The binder covers a patch of archaeal ribosomal RNA large subunit methyltransferase H formed by two stretches of chain, one near the N-terminus and one toward the C-terminus. The patch is largely hydrophobic, with charged side chains along its edge. The binder is a 64-residue miniprotein that lays two helices across it. All structures and binding outcomes here come from computational prediction, and none has been measured.

Target sequence: MISILSIGSNKMFKPQELEYLARINRFIRAEVVEIKEDKSQREEEVIRKEGMALLAKIKDKKFFALDPKGITLSTESFAQLIRGRNDLIFVIGGANGLSEDVKKRAEKIISLSAMTFTHEIARVLILEQIYRALTIQKGMKYHK

Starting binder sequence: SASEEELEEELDELFPPFRDRFFEVVEKGASGSSSPESKQKVQRRLTELSREYRASLAEARARH

Co-folded model of the target and the binder:
């Protein structure tokens, strides 16, 4: 099973997210779990509370954290990273990014692009990367 | 029903052209300037593509 834990909703790109999920679910069970954005006035408090909410959901499970300063992986390297895994968790922060506690707990911190994108775009990017990785593992052409 | 299958096939075929255009913009942006203006232009273009895709889905559903 593949789970994407993400702070906030994906209003702008929800149809694309749903279509990717439908296509990925042809290979493996996959879902996006949305965690509510924190409403605190101070950025540091938002980051801290959102980090606590993510870790409470993850508990003791292993996960990959998405961060602009993470290791950028090729499609092939990403496919190898997730190969043979029965349960995968990817974590995406809100507008202010992930707390240090989340990043320290992560099995690996990865980046999907040299360009920093919003968290809504990041959700589409991770789903594309997962889909490409699954097609590589099945020896299929990506164009579907 | 046959009508439902035709709609689902039409909806399914709308996605690959959108996906290809979307990731062309993403890849072109990643290979270019990292300036704030360049990032805004990429994000604006991705938003426009998303709106076009939504409109295509709505139009297809309205025909059925």
């Amino acid at each position: 099973m593949i789970s994407i834990l993400s702070i906030g909703s994906n209003k702008m790109f929800k149809p694309q997210e749903l279509e990717y999920l439908a296509r990925i679910n042809r290979f493996i069970r996959a879902e996006v779990v949305e965690i509510k954005e924190d409403k605190s006035q101070r950025e540091e408090e938002v980051i801290r509370k959102e980090g606590m909410a993510l870790l409470a959901k993850i508990k003791d499970k292993k996960f990959f954290a998405l961060d602009p300063k993470g290791i950028t992986l090729s499609t092939e390297s990403f496919a190898q990273l997730i190969r043979g895994r029965n349960d995968l968790i990817f974590v995406i922060g809100g507008a202010n990014g992930l707390s240090e506690d989340v990043k320290k707990r992560a099995e690996k911190i990865i980046s999907l692009s040299a360009m920093t994108f919003t968290h809504e775009i990041a959700r589409v990017l991770i789903l594309e990367q997962i889909y490409r990785a699954l097609t590589i593992q099945k020896g299929m052409k990506y164009h579907k | 029903s046959a009508s439902e299958e035709e709609l689902e096939e039409e909806l399914d075929e709308l996605f690959p052209p959108f996906r290809d255009r979307f990731f062309e913009v993403v890849e072109k942006g990643a290979s270019g300037s990292s300036s704030p203006e360049s990032k805004q232009k990429v994000q604006r273009r991705l938003t426009e593509l998303s709106r076009e895709y939504r409109a295509s889905l709505a139009e297809a559903r309205a025909r059925h």

Each round is built on, and compared with, the best design so far, called the template.

## Round 1: F15Q

Binder F15, in the first helix, rests against target E19, Y20 and R23. Replacing it with glutamine is predicted to weaken binding greatly. The variant has no reliable pose to inspect, but a flexible amide probably cannot cover the tyrosine and the neighbouring side-chain stems as a ring does.

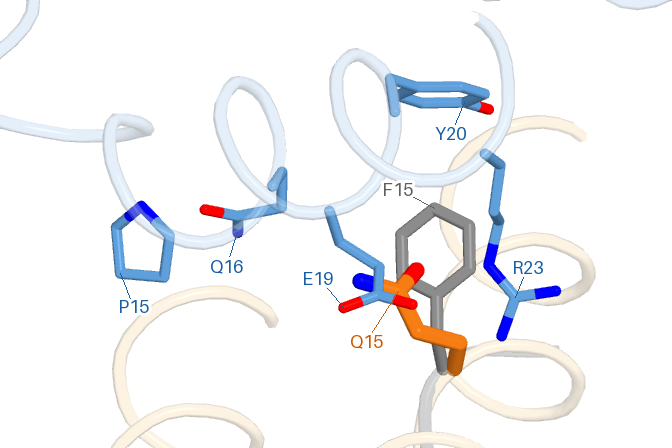
F15Q, overlaid on the earlier pose near target E19, Y20 and R23, with the old side chain gray, the new one orange and target residues blue. Here and below, any dashes link polar atoms that lie close in one sampled model; the description keeps to bonds found in a majority of the models.

## Round 2: R54I

On the second helix, binder R54 hydrogen-bonds to the backbone of target K11 and M12 and lies against P15. With isoleucine here, predicted binding weakens. The binder is no longer placed with confidence, perhaps because this template relies on hydrogen bonds that isoleucine's side chain cannot make.

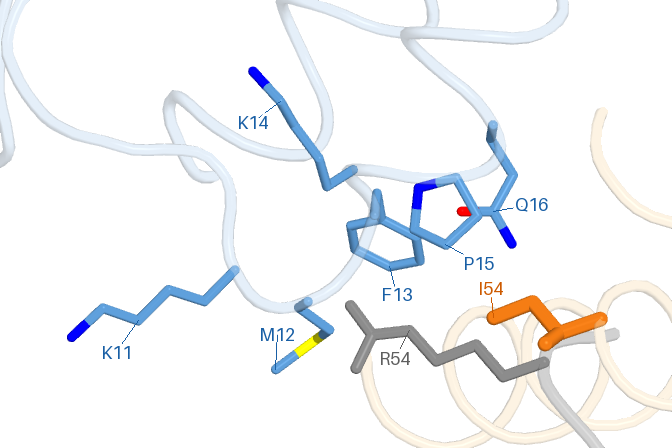
R54I beside target K11, M12 and P15.

## Round 3: V42S

Binder V42, earlier in the second helix, touches target M115. Serine is predicted to weaken binding. The pose becomes uncertain, and a small hydroxyl side chain is presumably a poorer partner for methionine than valine's methyl groups.

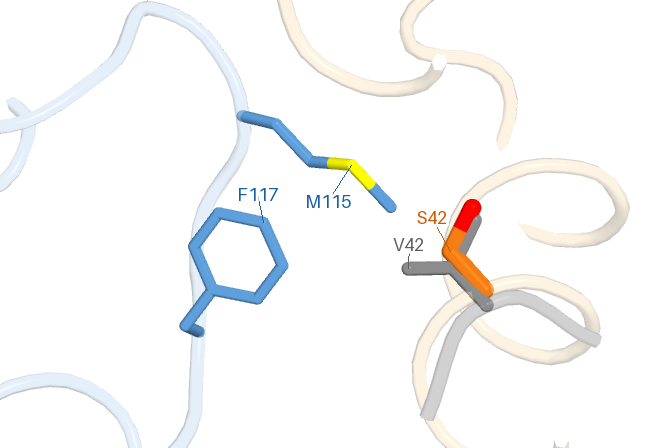
V42S with target M115 and F117.

## Round 4: R54V

Valine now takes the place of binder R54, which reaches target K11, M12 and P15. Again the prediction is weaker binding. No dependable pose emerges, and as with isoleucine, losing the backbone hydrogen bonds may be costly in this template.

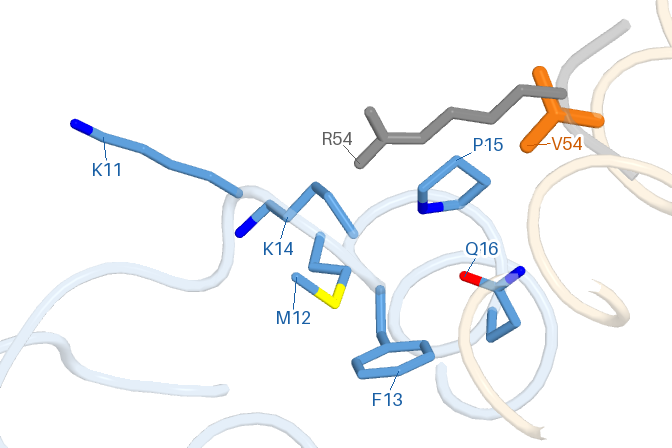
R54V near target K11, M12 and P15.

## Round 5: R19K, Y53R and R54K

Binder R19 contacts target Y20 and Y142 and hydrogen-bonds to the H143 backbone. Binder Y53 covers target P15 and Q16, while R54 holds the loop at K11 and M12. Together the replacements are predicted to weaken binding severely. Without a trustworthy pose, the loss cannot be divided among them, though keeping the positive charges at 19 and 54 is evidently not enough to preserve this interface.

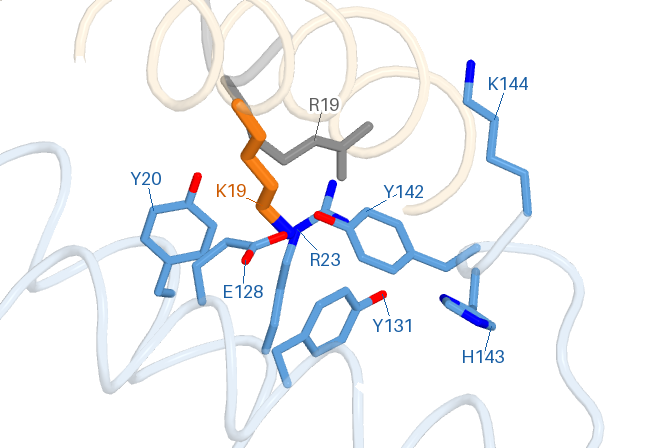
R19K among target Y20, E128, Y142 and H143.

## Round 6: F23D, L46M and R54Y

Binder F23 sits on target V124, L125 and E128, L46 on F13 and I121, and R54 against K11, M12 and P15. Predicted binding falls sharply when all three are replaced, and the pose is unresolved. Aspartate at 23 is a natural suspect, since it would put a negative charge against hydrophobic residues and a glutamate, but its effect is not isolated.

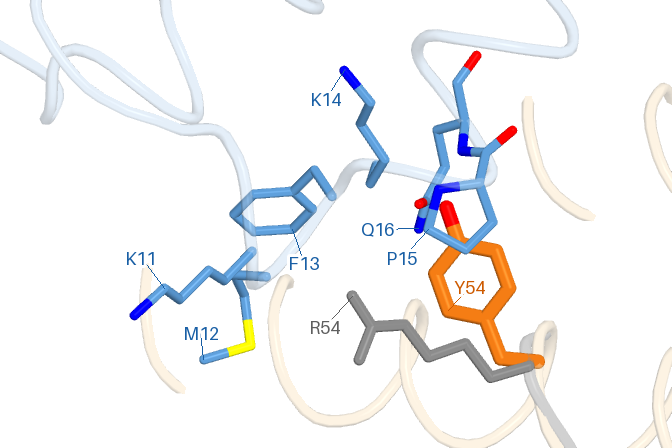
R54Y, overlaid on the earlier pose, near target K11, M12 and P15.

## Round 7: F18W

Binder F18, in the first helix, leans on target Q16. Tryptophan is predicted to strengthen binding, and this variant becomes the template. The larger ring keeps Q16 and also reaches target Y20, probably covering surface that phenylalanine leaves open. Binder R19 picks up target E128 as well. The gain comes even though binder D12 loses its salt bridges to target R23 and R26, and L46 loses target F13.

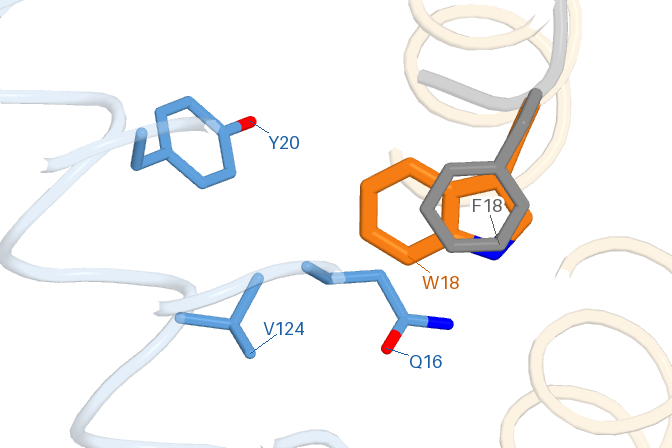
F18W with target Q16, Y20 and V124.

## Round 8: D12N, P16D and T47E

Binder D12 lies close to the like-charged target E19 and makes a backbone hydrogen bond with target R23. Binder P16 grazes that arginine, and T47 touches target M12. The combination is predicted to strengthen binding, so all three replacements enter the template.

Binder N12 hydrogen-bonds to target R23, D16 forms a salt bridge with it, and E47 still meets M12. Moving the negative charge away from E19 while keeping it near R23 makes electrostatic sense, although no single replacement can take the credit.

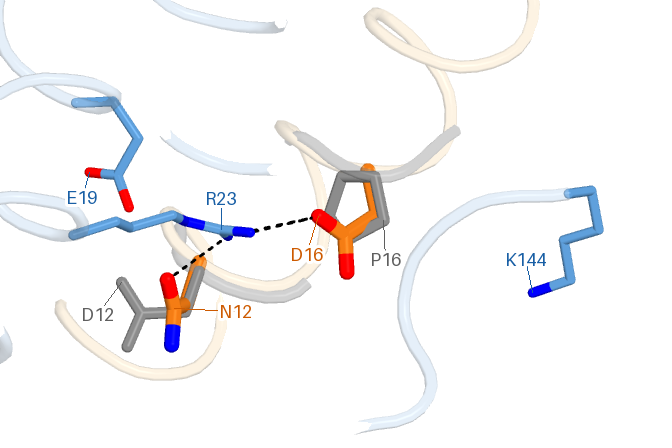
D12N and P16D near target E19 and R23.

## Round 9: P17D

Binder P17, in the first helix, has no lasting contact with the target. Aspartate here is predicted to strengthen binding and is carried forward. It makes no lasting contact either, but its neighbour W18 now reaches target V124. The effect is presumably indirect: removing proline's backbone constraint may let the helix seat the tryptophan better.

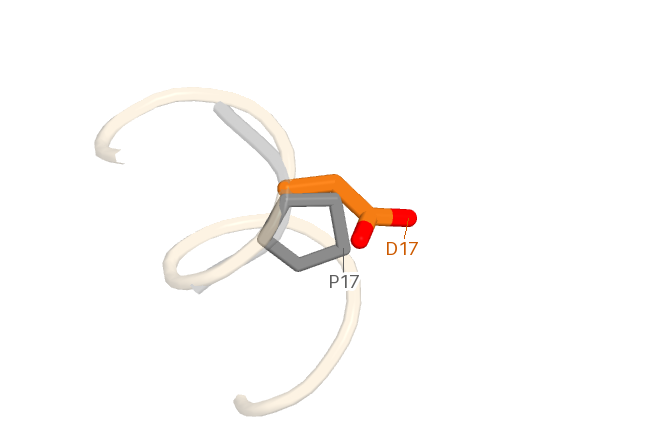
P17D, with no target residue close enough to be drawn.

## Round 10: A30I, S34P and R54V

Binder A30 brushes target S113, and S34, in the connecting loop, has no regular partner. Binder R54 now hydrogen-bonds to the target K11 backbone and rests on P15. Predicted binding is about the same after these replacements, and the template stays.

Binder I30 settles against S113, P34 stays clear of the target, and V54 only skims P15. Since R54V alone is unfavourable in round 4, either the accompanying changes compensate or the improved template depends less on the arginine.

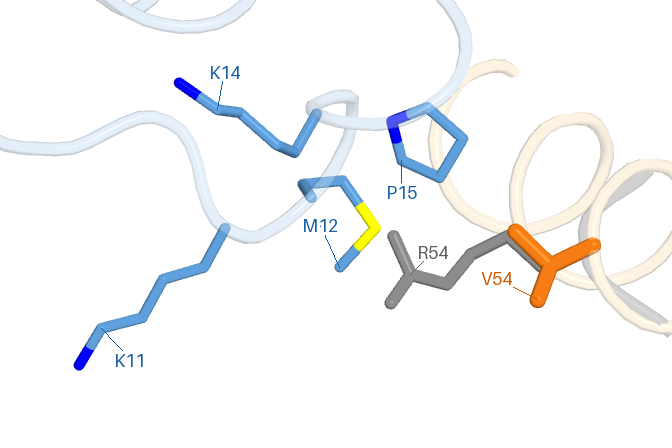
R54V with target K11, M12 and P15.

## Round 11: F23M, S33G and K39A

Binder F23 contacts target V124, L125 and E128, whereas S33 in the loop and K39 in the second helix only graze the area around target M115. The set leaves predicted binding essentially unchanged and is not adopted.

Binder M23 keeps L125 and E128 but gives up V124, and G33 and A39 remain marginal. Meanwhile binder R19 gains a salt bridge to target E128 and contacts with Y20 and Y131. Methionine seems a workable hydrophobic substitute, perhaps helped by that rearrangement.

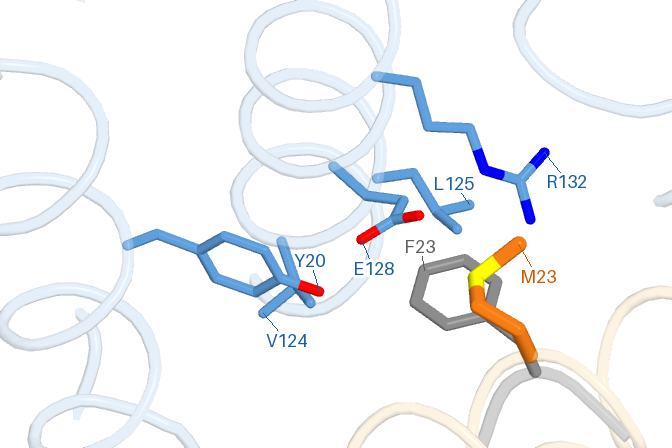
F23M facing target V124, L125 and E128.

## Round 12: S38I

Binder S38, near the start of the second helix, has no consistent target contact. Isoleucine makes little difference to predicted binding, and the template keeps serine. The new side chain just reaches target M115, probably burying too little surface to matter.

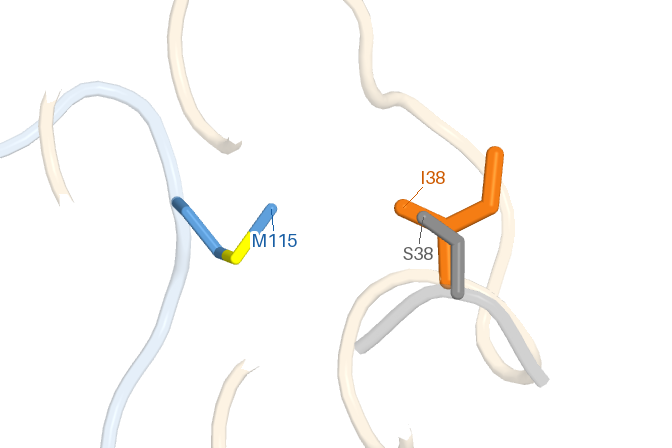
S38I near target M115.

## Round 13: E27D, R51I and Y53I

Binder E27 makes no sustained contact, R51 brushes target M12, and Y53 lies on target Q16. These replacements are predicted to weaken binding substantially. Binder D27 and I51 have no steady partners, and I53 hardly reaches Q16. A new salt bridge from binder E8 to target R26 does not make up the difference. Loss of the tyrosine's broad face is a plausible cause, though the other changes may contribute.

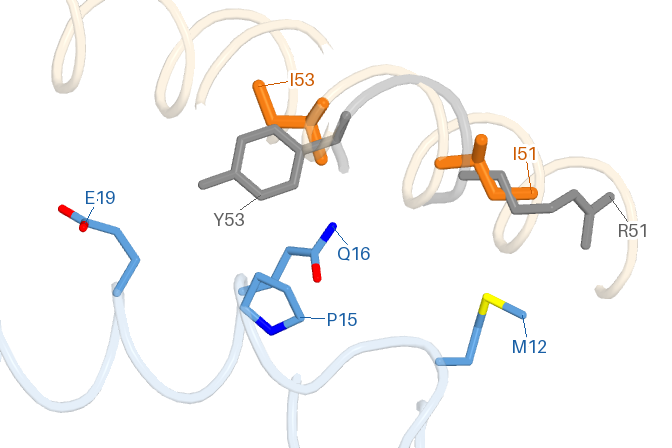
Y53I and R51I near target M12, P15 and Q16.

## Round 14: N12D, F23M and K39A

Binder N12 by now only skirts target E19 and R23. Binder F23 rests on target V124, L125 and E128, and K39 grazes M115 and T116. With these replacements, predicted binding holds roughly level, so the template is retained.

Binder D12 recovers a salt bridge to target R23 but also sits near E19 again, and the two effects may cancel. Binder M23, A39 and R19 behave much as in round 11. This suggests that asparagine at 12 is not essential.

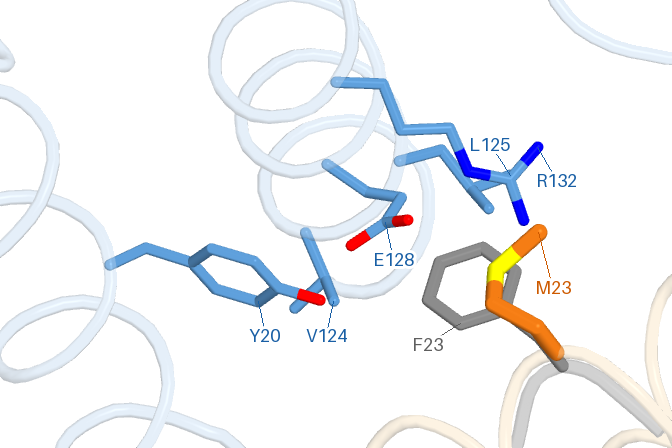
F23M against target V124, L125 and E128.

## Round 15: L46G

Binder L46, midway along the second helix, nestles against target F117 and I121. Glycine is predicted to weaken binding. It makes only a faint contact with target F13, and although binder F22 gains I121, W18 loses target V124 and V26 loses L125. Removing the side chain probably leaves a hollow in the hydrophobic centre, and glycine may also loosen the helix.

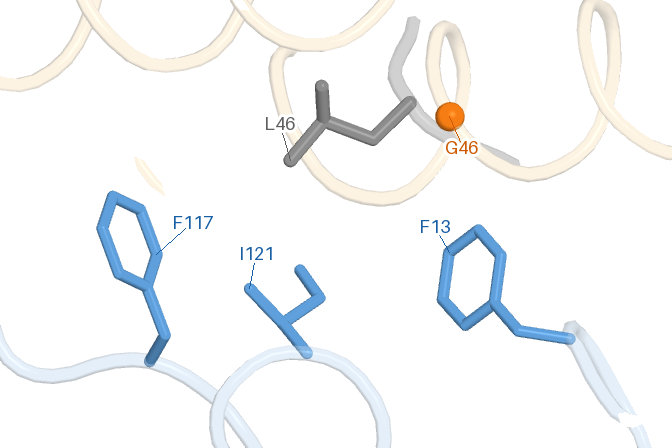
L46G with target F13, F117 and I121.

## Round 16: R19M

Binder R19 lies against target E128 and Y142 and hydrogen-bonds to the latter, while sitting near the like-charged target R23. The prediction for methionine is weaker binding. It contacts target Y20 and Y131 instead, and binder F23 slips off V124. The arginine's polar interactions appear to be worth more than relief from the nearby positive charge.

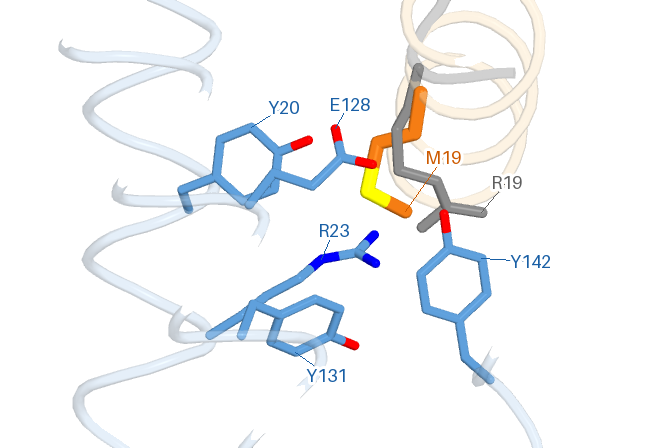
R19M among target Y20, E128, Y131 and Y142.

## Round 17: L46V

Valine replaces binder L46, the partner of target F117 and I121. This conservative change is predicted to weaken binding by a wide margin. Binder V46 contacts target F13 instead, and the first helix rearranges its contacts, with D16 losing its salt bridge to target R23 and F15 losing Q16. Like glycine, valine probably lacks leucine's reach, and its branching next to the backbone suits helices poorly. The contacts do not clearly explain why it fares worse than glycine.

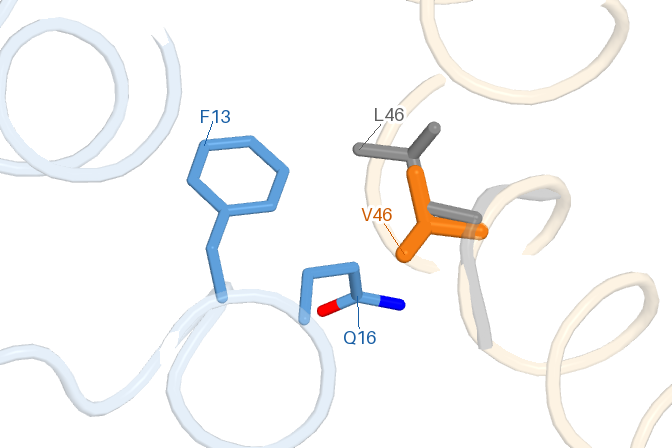
L46V, with the old binder overlaid on the new pose, near target F13 and Q16.

## Round 18: Y53D

Binder Y53 rests its ring on target Q16. Aspartate brings a large drop in predicted binding, even though it forms a hydrogen bond to Q16. An exposed hydrogen bond probably cannot repay the lost aromatic packing, and the new charge may be unwelcome near target E19. This also supports suspecting the tyrosine's loss in rounds 5 and 13.

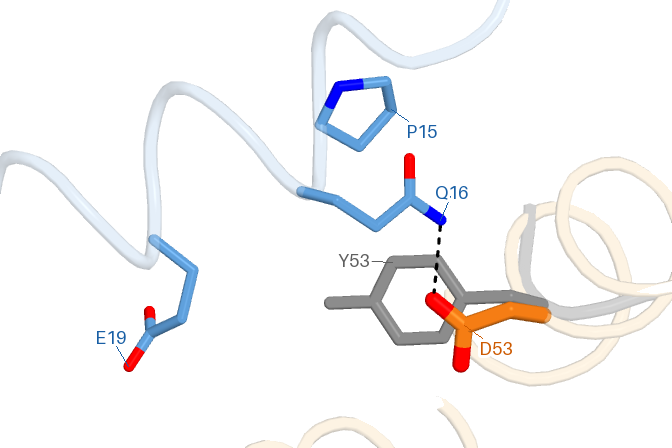
Y53D beside target P15, Q16 and E19.

## Round 19: V26L, K39Q and S50I

Binder V26 touches target F117 and L125, and K39 brushes M115 and T116. Binder S50 fits against target M12 and F13, hydrogen-bonding to the M12 backbone and to Q16. Replacing all three is predicted to weaken binding considerably.

Binder L26 keeps only F117, Q39 has no regular contact, and W18 loses target V124. Binder I50 still touches M12 and F13 but makes no hydrogen bonds. Position 39 tolerates alanine in earlier combinations, so suspicion falls on the lost hydroxyl and the added bulk at 26 and 50.

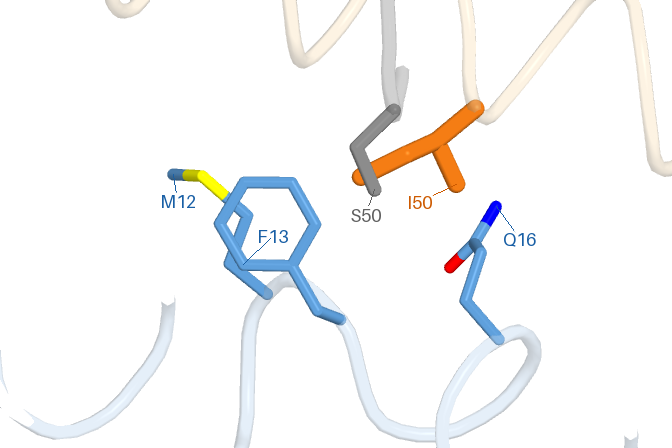
S50I with target M12, F13 and Q16.

## What this target wants

The best design is the template from round 9, carrying D12N, P16D, P17D, F18W and T47E. It has a confidently modelled interface and is predicted to bind much more strongly than the starting design.

Final binder sequence: SASEEELEEELNELFDDWRDRFFEVVEKGASGSSSPESKQKVQRRLEELSREYRASLAEARARH

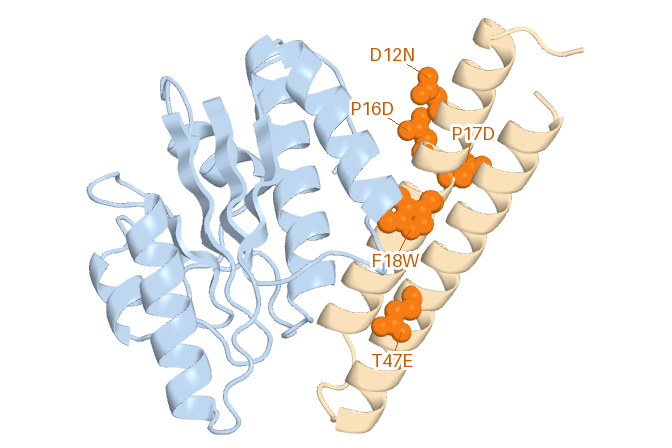
The final complex, with the target pale blue, the binder pale orange and the side chains that differ from the start shown as orange spheres.

The predictions favor a hydrophobic centre with well-fitted side chains. On the first helix, that means an aromatic binder residue at 15 against target Y20 and R23, and tryptophan at 18 spanning Q16, Y20 and V124. Binder F22, F23 and V26 continue the surface across target F13, V124, L125 and F117, with methionine tolerated at 23 in combinations. On the second helix, they favor valine at 42 against target M115, leucine at 46 against F117 and I121, and tyrosine at 53 over Q16.

Around that centre, the preferred polar groups have specific partners: binder R19 with target E128 and Y142 and, on evidence from combined replacements, D16 with target R23 and a small hydroxyl at 50 with the M12 backbone and Q16. Arginine at 54 is the safer choice by the target's K11, though it may matter less in the improved design. Aspartate is preferred to proline at 17, despite making no steady contact.

The predictions argue against shortening binder L46, putting polar side chains at 15 or 42, removing the ring at 53, or trading R19 for a hydrophobic residue. Extra hydrophobic bulk at the fringe, as at 38, brings no predicted gain.